A tryptophan on one of the target's helices marks this site, an aromatic surface bordered by charged and polar side chains. The target is a putative bacterial acetyltransferase, and the binder is a nanobody. Every structure and binding effect here comes from computation, with nothing measured at the bench.

Target sequence: MKIRPYRETDTEALALLFTRAVHGLAGRDYDERQLKAWAPQPPDLDFWGTRLTTVRTLVAEENSEPVGFISYEQNGHIDLLYASPQSARQGVASALYRETEALLLSSGIRELFTEASTVARPFFESRGFQVTEEQRVELHGITFRRFGMRKVIAGHGE

Starting nanobody: EVQLVESGGGLVQPGGSLRLSCTTSTSLFRFFSMGWYRQAPGKQRELVASISPYGSTNYADSMKGRFTISRDNARNTVFLEMNNLTTEDTAVYYCNALSTLFPGFPDNYWGQGTQVTVSS

Folding the sequences together gives this model.
């Protein structure tokens, strides 16, 4: 598995990866109406091209195929983190997160923060994030829950 | 639904300055990444600058040091200060509002554009 910077030629593959991952959550915490709103099919490539190029994005690949990605901001904000449901390899999300945390720490960041879905919350908790806020956001008649989460990463790992 | 209104374009001499502004109609402005893009005739639309809901900025390399993006969340407005303009900066400048809500809709809105012309 190789982790590298995003390229514009990755946009469609990453949009499809995200869409498949989200729709793979059917029958868990989300109904089909929420999943369709969250990840429209087919994905809007203009949206994805804009979203992935205005932040920093790392791609995990195996055999020259994207198997996950993480997007983040240099202020410590974790934007998106997704792994392909079709990949049998475990630990793709963990590897992407560790690389991103290391990069941000080396640049002087002392606190990471994110807005996690209900499904993503346990992943971030296992990485030492704590919930600081529950948010309810309504858009287009659909309500979504998300959790503001933060982790202190001091310069010496505290 | 969401409307973006650009202003501040016009004709300016080389070496001059302009300040573009873009006001949005949405109460969800604080959840949008705001950006300025430009398109010259016969060219692809390109990023000039963007600013996240958290104030993090991103500039195209050719604009660093000459252009400054900022936002006023109280007035739902994003600004682009452009200094030391050259004829190569002549383009239509577009405001962009991109949703960063998660989970949420992939909302992506574009303004109609404002012309910037740099000519002696």
């Amino acid at each position: 598995m190789k982790i590298r910077p995003y390229r514009e030629t990755d946009t469609e593959a990453l949009a499809l990866l995200f869409t498949r991952a989200v729709h793979g959550l059917a029958g868990r915490d989300y109904d089909e109406r929420q999943l369709k709103a969250w990840a429209p099919q087919p994905p809007d490539l203009d949206f994805w091209g804009t979203r992935l190029t205005t932040v920093r994005t790392l791609v995990a690949e195996e055999n020259s195929e994207p198997v996950g990605f993480i997007s983040y901001e240099q202020n410590g904000h974790i934007d998106l983190l997704y792994a392909s449901p079709q990949s049998a390899r475990q630990g793709v999300a963990s590897a992407l997160y560790r690389e991103t945390e290391a990069l941000l720490l080396s640049s002087g960041i002392r606190e990471l923060f994110t807005e996690a879905s209900t499904v993503a919350r346990p992943f971030f908790e296992s990485r030492g994030f704590q919930v600081t806020e529950e948010q309810r956001v309504e858009l287009h008649g659909i309500t979504f829950r998300r959790f503001g989460m933060r982790k202190v990463i001091a310069g010496h790992g505290e | 639904e969401v409307q973006l209104v650009e202003s501040g374009g016009g004709l300016v001499q080389p070496g001059g300055s302009l300040r573009l502004s873009c006001t949005t109609s949405t109460s969800l402005f604080r959840f949008f990444s705001m950006g300025w893009y430009r398109q010259a005739p016969g060219k692809q639309r390109e990023l000039v600058a963007s600013i996240s809901p958290y104030g993090s900025t991103n500039y195209a390399d050719s604009m660093k040091g000459r252009f400054t993006i900022s936002r006023d969340n109280a007035r739902n407005t994003v600004f682009l200060e452009m200094n030391n303009l050259t004829t190569e900066d002549t383009a239509v400048y577009y405001c962009n509002a991109l949703s960063t809500l998660f989970p949420g809709f992939p909302d992506n809105y574009w303004g109609q554009g404002t012309q910037v012309t740099v000519s002696s």

Numbering runs sequentially along each chain, without an antibody scheme. The tryptophan is the target's W38, and the binder's CDR3 covers it with F102 and P103. The same loop puts L98 against the target's F47, T50 and R51, and F105 against its A37, L139 and H140. CDR2 takes a more polar patch, where S52 and Y54 hydrogen-bond to the target's E73 and E115 respectively. Each variant is made from the best design so far, the incumbent, and compared with it.

The first variant combines L98N and L101H in CDR3, and is expected to hurt binding badly. Both leucines make packing contacts, L98 on the target's F47 helix and L101 on its V137. Polar replacements probably suit those surfaces less well, though there is no reliable pose to show it.

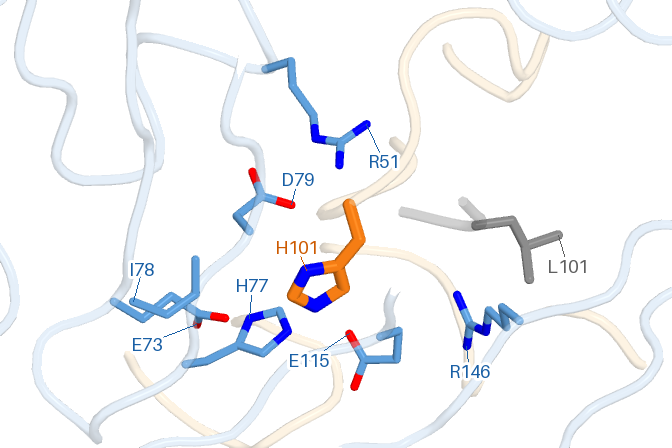
L101H laid onto the earlier pose, with the old side chain in gray, the new one in orange and target residues including H77, E115 and R146 in blue. Dashes in these pictures mark polar contacts in a single prediction; the description keeps to bonds found in a majority of the models.

F31I, in CDR1, is also expected to hurt a great deal. The phenylalanine only grazes the target's R146, and the variant cannot be placed with confidence, so the contacts do not explain the loss. The ring may support the binder's own loops.

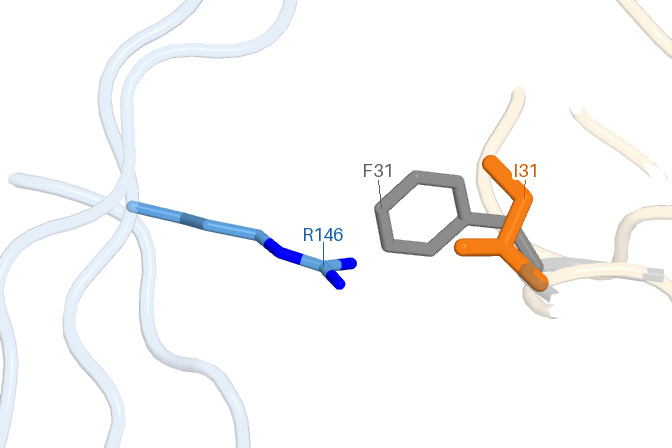
F31I laid onto the earlier pose, beside the target's R146.

With G104W in CDR3, the expected harm is severe. The glycine lies just within reach of the target's A37 and W38, and no convincing pose emerges for the tryptophan. Lack of room is one possible cause; another is that the loop needs glycine's backbone freedom.

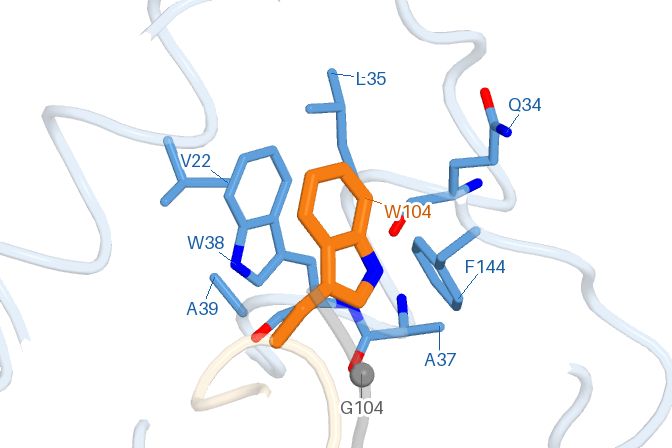
G104W laid onto the earlier pose, near the target's A37, W38 and F144.

Pairing S33K in CDR1 with F102I in CDR3 is expected to hurt heavily. S33 brushes the target's T54, while F102 rests on its W38 and S117. A long, charged lysine may be hard to fit where serine sits, but the variant's placement is uncertain and the two effects cannot be separated.

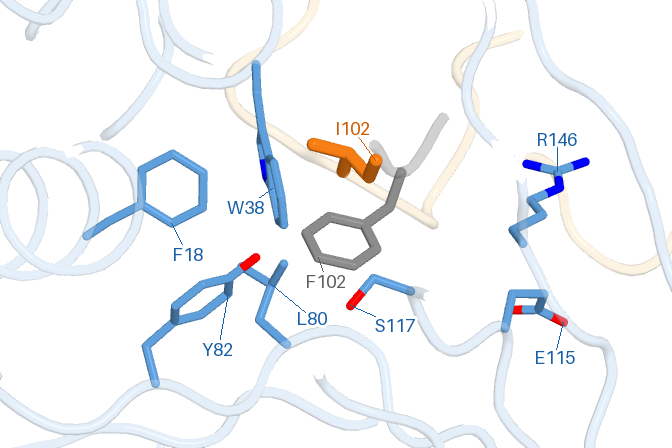
F102I among target residues including W38, Y82 and S117.

S99F and F105S, both in CDR3, are together expected to hurt greatly. They add a ring where serine lightly touches the target's F47 and R51, and remove one from its A37, L139 and H140. With no dependable pose, crowding at one position and lost packing at the other remain guesses.

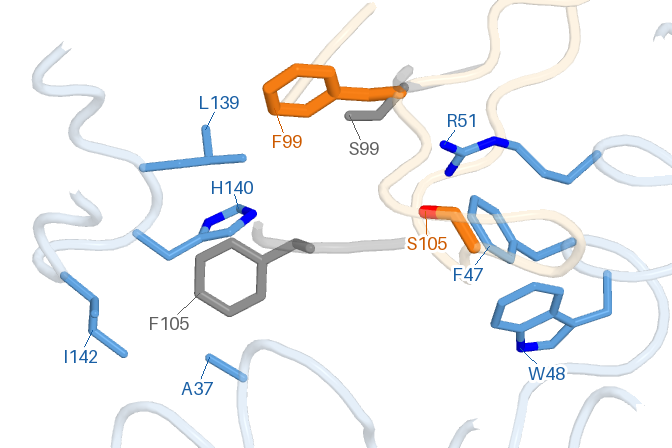
S99F and F105S laid onto the earlier pose, with the target's A37, F47, R51 and H140.

The next variant takes F105S with P103D, and is expected to hurt substantially. The proline stiffens CDR3 and lies against the target's W38 and F144, where a carboxylate would probably be costly to bury. The ring at 105 goes too, and no trustworthy complex results. The starting design is still the incumbent.

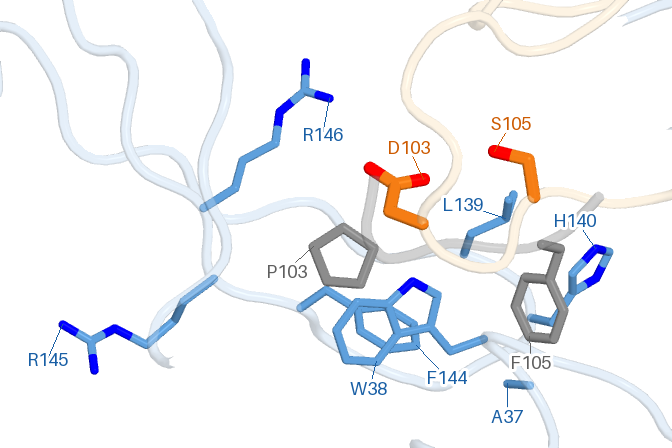
P103D and F105S laid onto the earlier pose, near the target's W38, H140 and F144.

S56G in CDR2 and L101A in CDR3 are expected to help a great deal. Position 56 gives up its packing on the target's E73 and only skims E73 and N75, while position 101 shifts from the target's V137 to L139. Other binder residues find new contacts: L28 with L139, Y54 with E115 and T100 with R51. In exchange, F102 leaves the target's W38 and S117, and F105 leaves its L139. Smaller side chains seem to let the loops settle differently, though neither mutation can take sole credit. Both are carried forward.

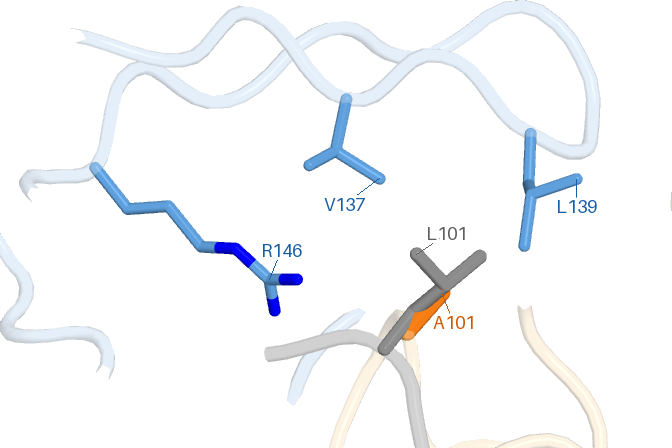
L101A with the target's V137, L139 and R146.

On this new incumbent, L98N with G104S is expected to hurt sharply. L98 still lies along the target's F47 helix, and G104 now makes a main-chain hydrogen bond to the backbone of its W38. The variant has no reliable pose, so either the lost hydrophobic side chain or a disturbed loop backbone could be responsible.

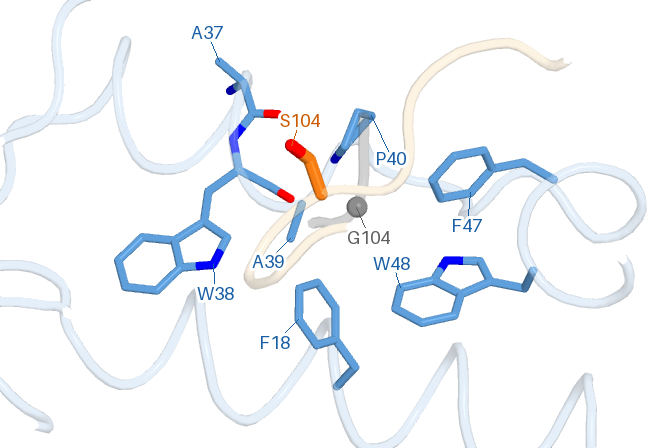
G104S laid onto the earlier pose, near the target's F18, W38 and F47.

L28N, in CDR1, is expected to help. The leucine leans on the target's L139, whereas asparagine only brushes E138 and L139, and the binder's F31 gains packing against the target's V137. This looks like a rim position, where an amide can stay solvated and perhaps let CDR1 sit more comfortably. The mutation joins the incumbent.

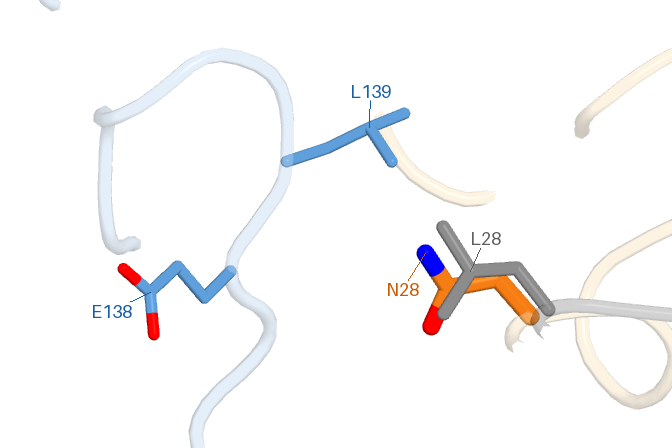
L28N beside the target's E138 and L139.

Combining N28V with G104V is expected to hurt badly. V28 restores packing on the target's L139, and V104 reaches its F18, F47 and W48, but the backbone hydrogen bond to W38 is gone. The binder's F102 also moves off A37, V137 and L139, back to W38 and S117. The added hydrophobic contact apparently does not pay for rearranging the loop.

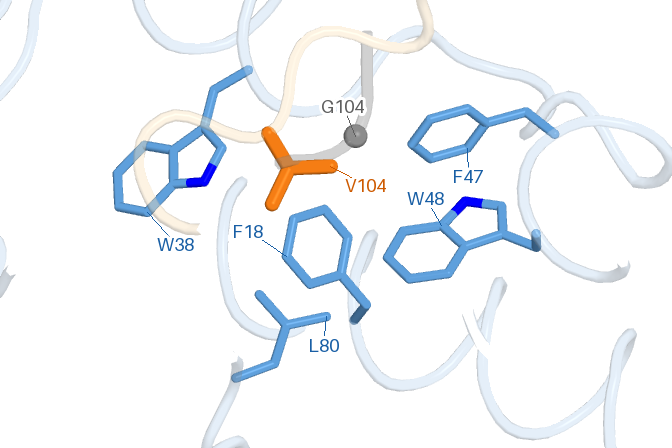
G104V among the target's F18, W38, F47, W48 and L80.

For Y54G in CDR2 with P106S in CDR3, the expected harm is large. The tyrosine lies against the target's H77, F113 and E115 and hydrogen-bonds to E115, while glycine keeps no lasting contact. The proline's packing on the target's D44 and F47 fades to a light touch with serine. Separate parts of the interface are thinned at once, and either could account for the result.

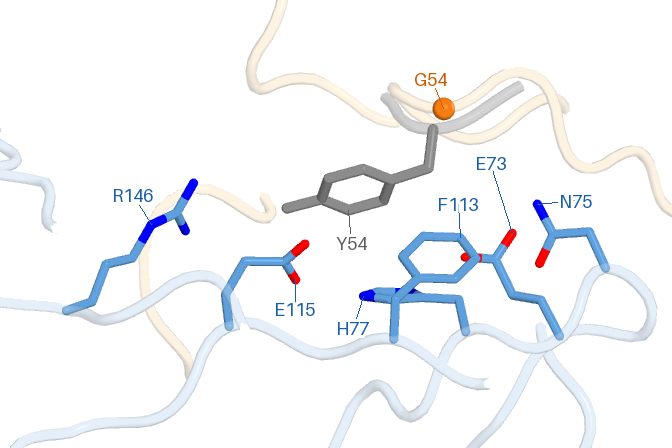
Y54G with target residues including H77, F113 and E115.

G104P and F105N are expected to hurt severely. The nanobody adopts a different pose, with P104 against the target's F18, W38 and L80, and the backbone of N105 bonded to its R51. These replace the glycine's bond to W38 and the phenylalanine's packing on A37, P40 and H140. Proline restricts the backbone and has no amide hydrogen, so it may be unable to reproduce the incumbent's loop shape.

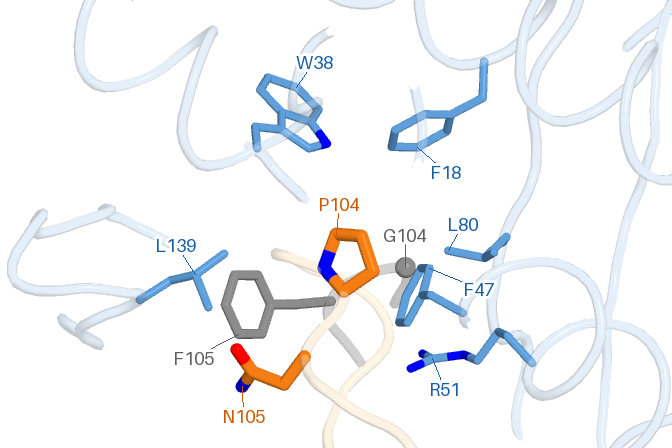
G104P and F105N, with the old binder laid onto the new pose, near the target's F18, W38 and R51.

F102I together with D107E, both in CDR3, is expected to help. F102 spreads across the target's A37, V137, L139, I142 and F144, and isoleucine keeps just L139 and F144. The longer glutamate preserves the hydrogen bond to the target's H140, without the aspartate's packing. Farther off, the backbone of the binder's G56 bonds to E73, and its N58 bonds to the backbone of T54, though F31, P103 and F105 each shed some packing. The gain may come from better seating of CDR2. Both mutations are kept, so F102I features in a loss and in a gain, with different partners and backgrounds.

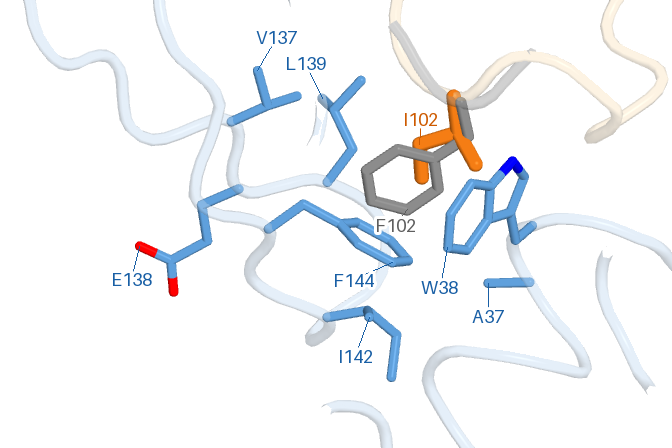
F102I with target residues including V137, L139 and F144.

F105L with N108P is expected to hurt considerably. Leucine merely skirts the target's A37 and H140, where the ring packs, and proline loses the asparagine's hydrogen bond to its T50. CDR1 gains contacts, including a salt bridge from R30 to the target's E133, but S50 and N58 in CDR2 lose bonds to the target backbone at T54 and T53. That suggests an unfavorable shift toward CDR1.

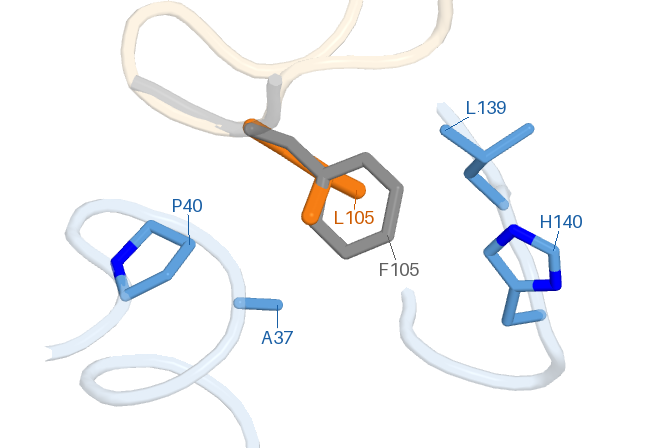
F105L beside the target's A37, P40, L139 and H140.

On its own, G104Y is expected to hurt greatly. The tyrosine packs against the target's W38 and L139, but the main-chain bond is lost. The binder's A101, I102 and P103 also come away from L139, F144 and F18 respectively, as if the ring were accommodated at its neighbors' expense.

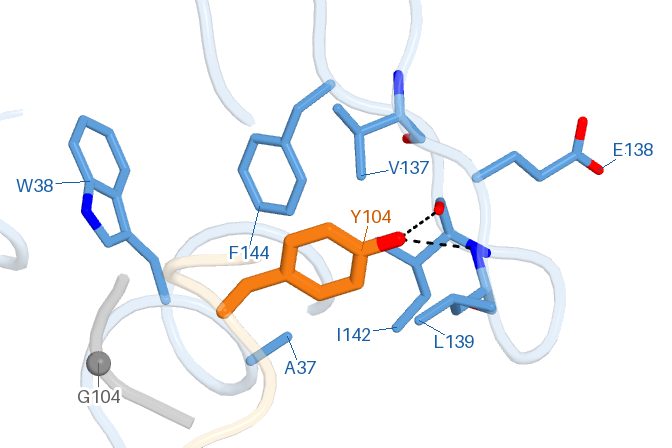
G104Y, with the old binder laid onto the new pose, near the target's W38, L139 and F144.

Y54I and F105L are jointly expected to hurt a great deal. Both keep hydrophobic character but give up a flat ring, and isoleucine cannot supply the tyrosine's side-chain hydrogen bond to the target's E115. The variant cannot be positioned reliably, but hydrophobicity alone seems insufficient for at least one of these positions.

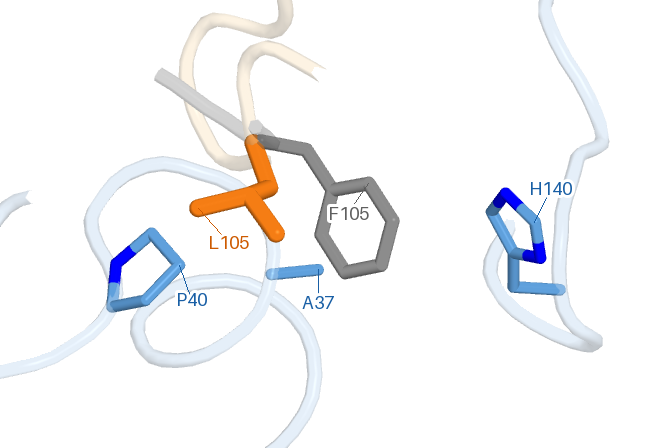
F105L laid onto the earlier pose, with the target's A37, P40 and H140.

With G104E, binding is expected to be badly hurt. Glutamate lies against the target's L139, and the backbone bond to W38 disappears. The binder's A101, I102 and P103 lose the same contacts as with tyrosine, although I102 finds the target's L80 and P103 its F144. Such similar damage from such different side chains points to the loss of glycine itself.

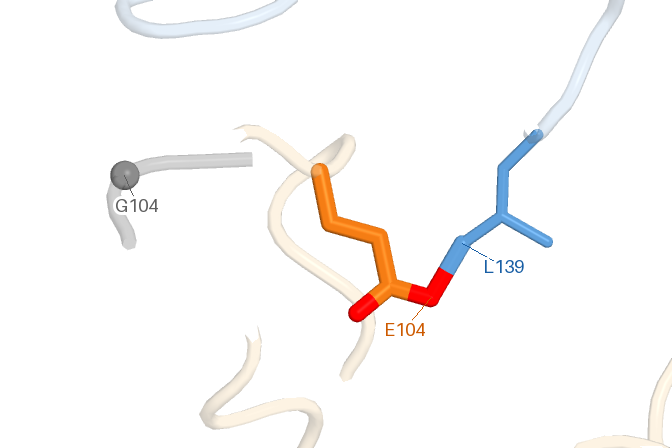
G104E, with the old binder laid onto the new pose, beside the target's L139.

L98I is expected to make little difference. Isoleucine covers the target's F47, T50 and R51 just as leucine does, so this surface appears to accept either branching pattern. Elsewhere CDR3 gains some packing, while G56 and N58 in CDR2 lose hydrogen bonds to the target's E73 and T54. The incumbent keeps its leucine.

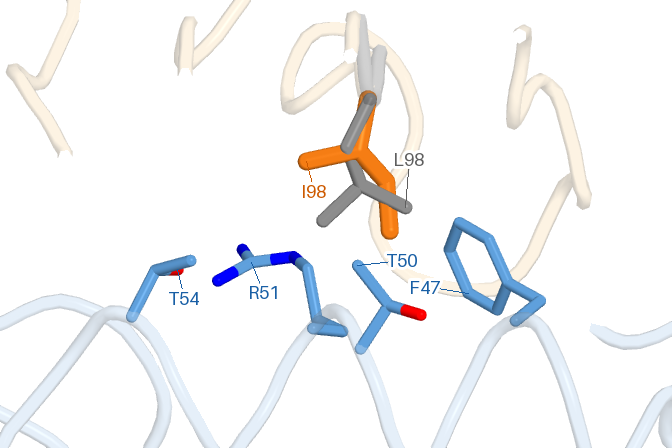
L98I with the target's F47, T50, R51 and T54.

The best design overall carries L28N, S56G, L101A, F102I and D107E. Its interface is modelled with confidence, and it is predicted to bind far better than the starting nanobody.

Final sequence: EVQLVESGGGLVQPGGSLRLSCTTSTSNFRFFSMGWYRQAPGKQRELVASISPYGGTNYADSMKGRFTISRDNARNTVFLEMNNLTTEDTAVYYCNALSTAIPGFPENYWGQGTQVTVSS

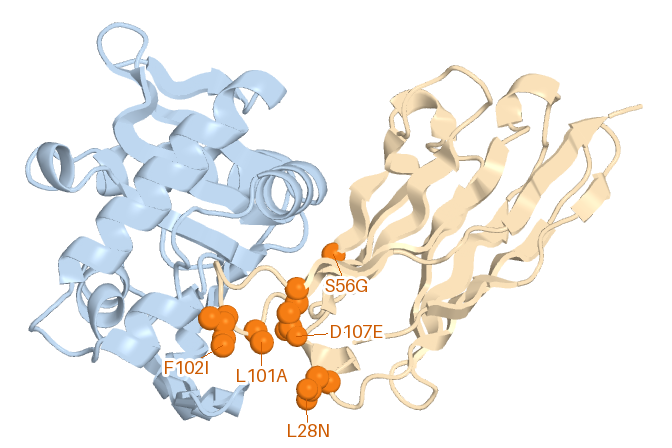
The whole final complex, with the target in pale blue, the binder in pale orange and the side chains that differ from the start as orange spheres.

The predictions favor a binder whose CDR3 brings its backbone right up to the target's W38. Glycine at 104 is the clearest preference: tryptophan, tyrosine and glutamate are each expected to hurt alone, and no paired replacement fares well either. Around it, the favored loop has P103 on the target's F18 and W38, F105 on its A37 and H140, and P106 on its P40, D44 and F47, although these were changed only in pairs. Position 98 suits leucine or isoleucine against the F47 helix. An acidic side chain at 107 and asparagine at 108 supply hydrogen bonds to the target's H140 and T50.

In CDR2, the favored arrangement keeps Y54 against the target's H77, F113 and E115, with small or polar neighbors bonding to its E73 and to the backbone around T54. In CDR1, F31 is best retained despite its slight contact. The predicted gains come mostly with smaller or less hydrophobic side chains: asparagine at 28, glycine at 56 together with alanine at 101, and isoleucine at 102 together with glutamate at 107. The changes to avoid are adding a side chain at 104, stripping out the rings at 31, 54 and 105, and putting polar groups where CDR3 packs on the target's aromatic surface.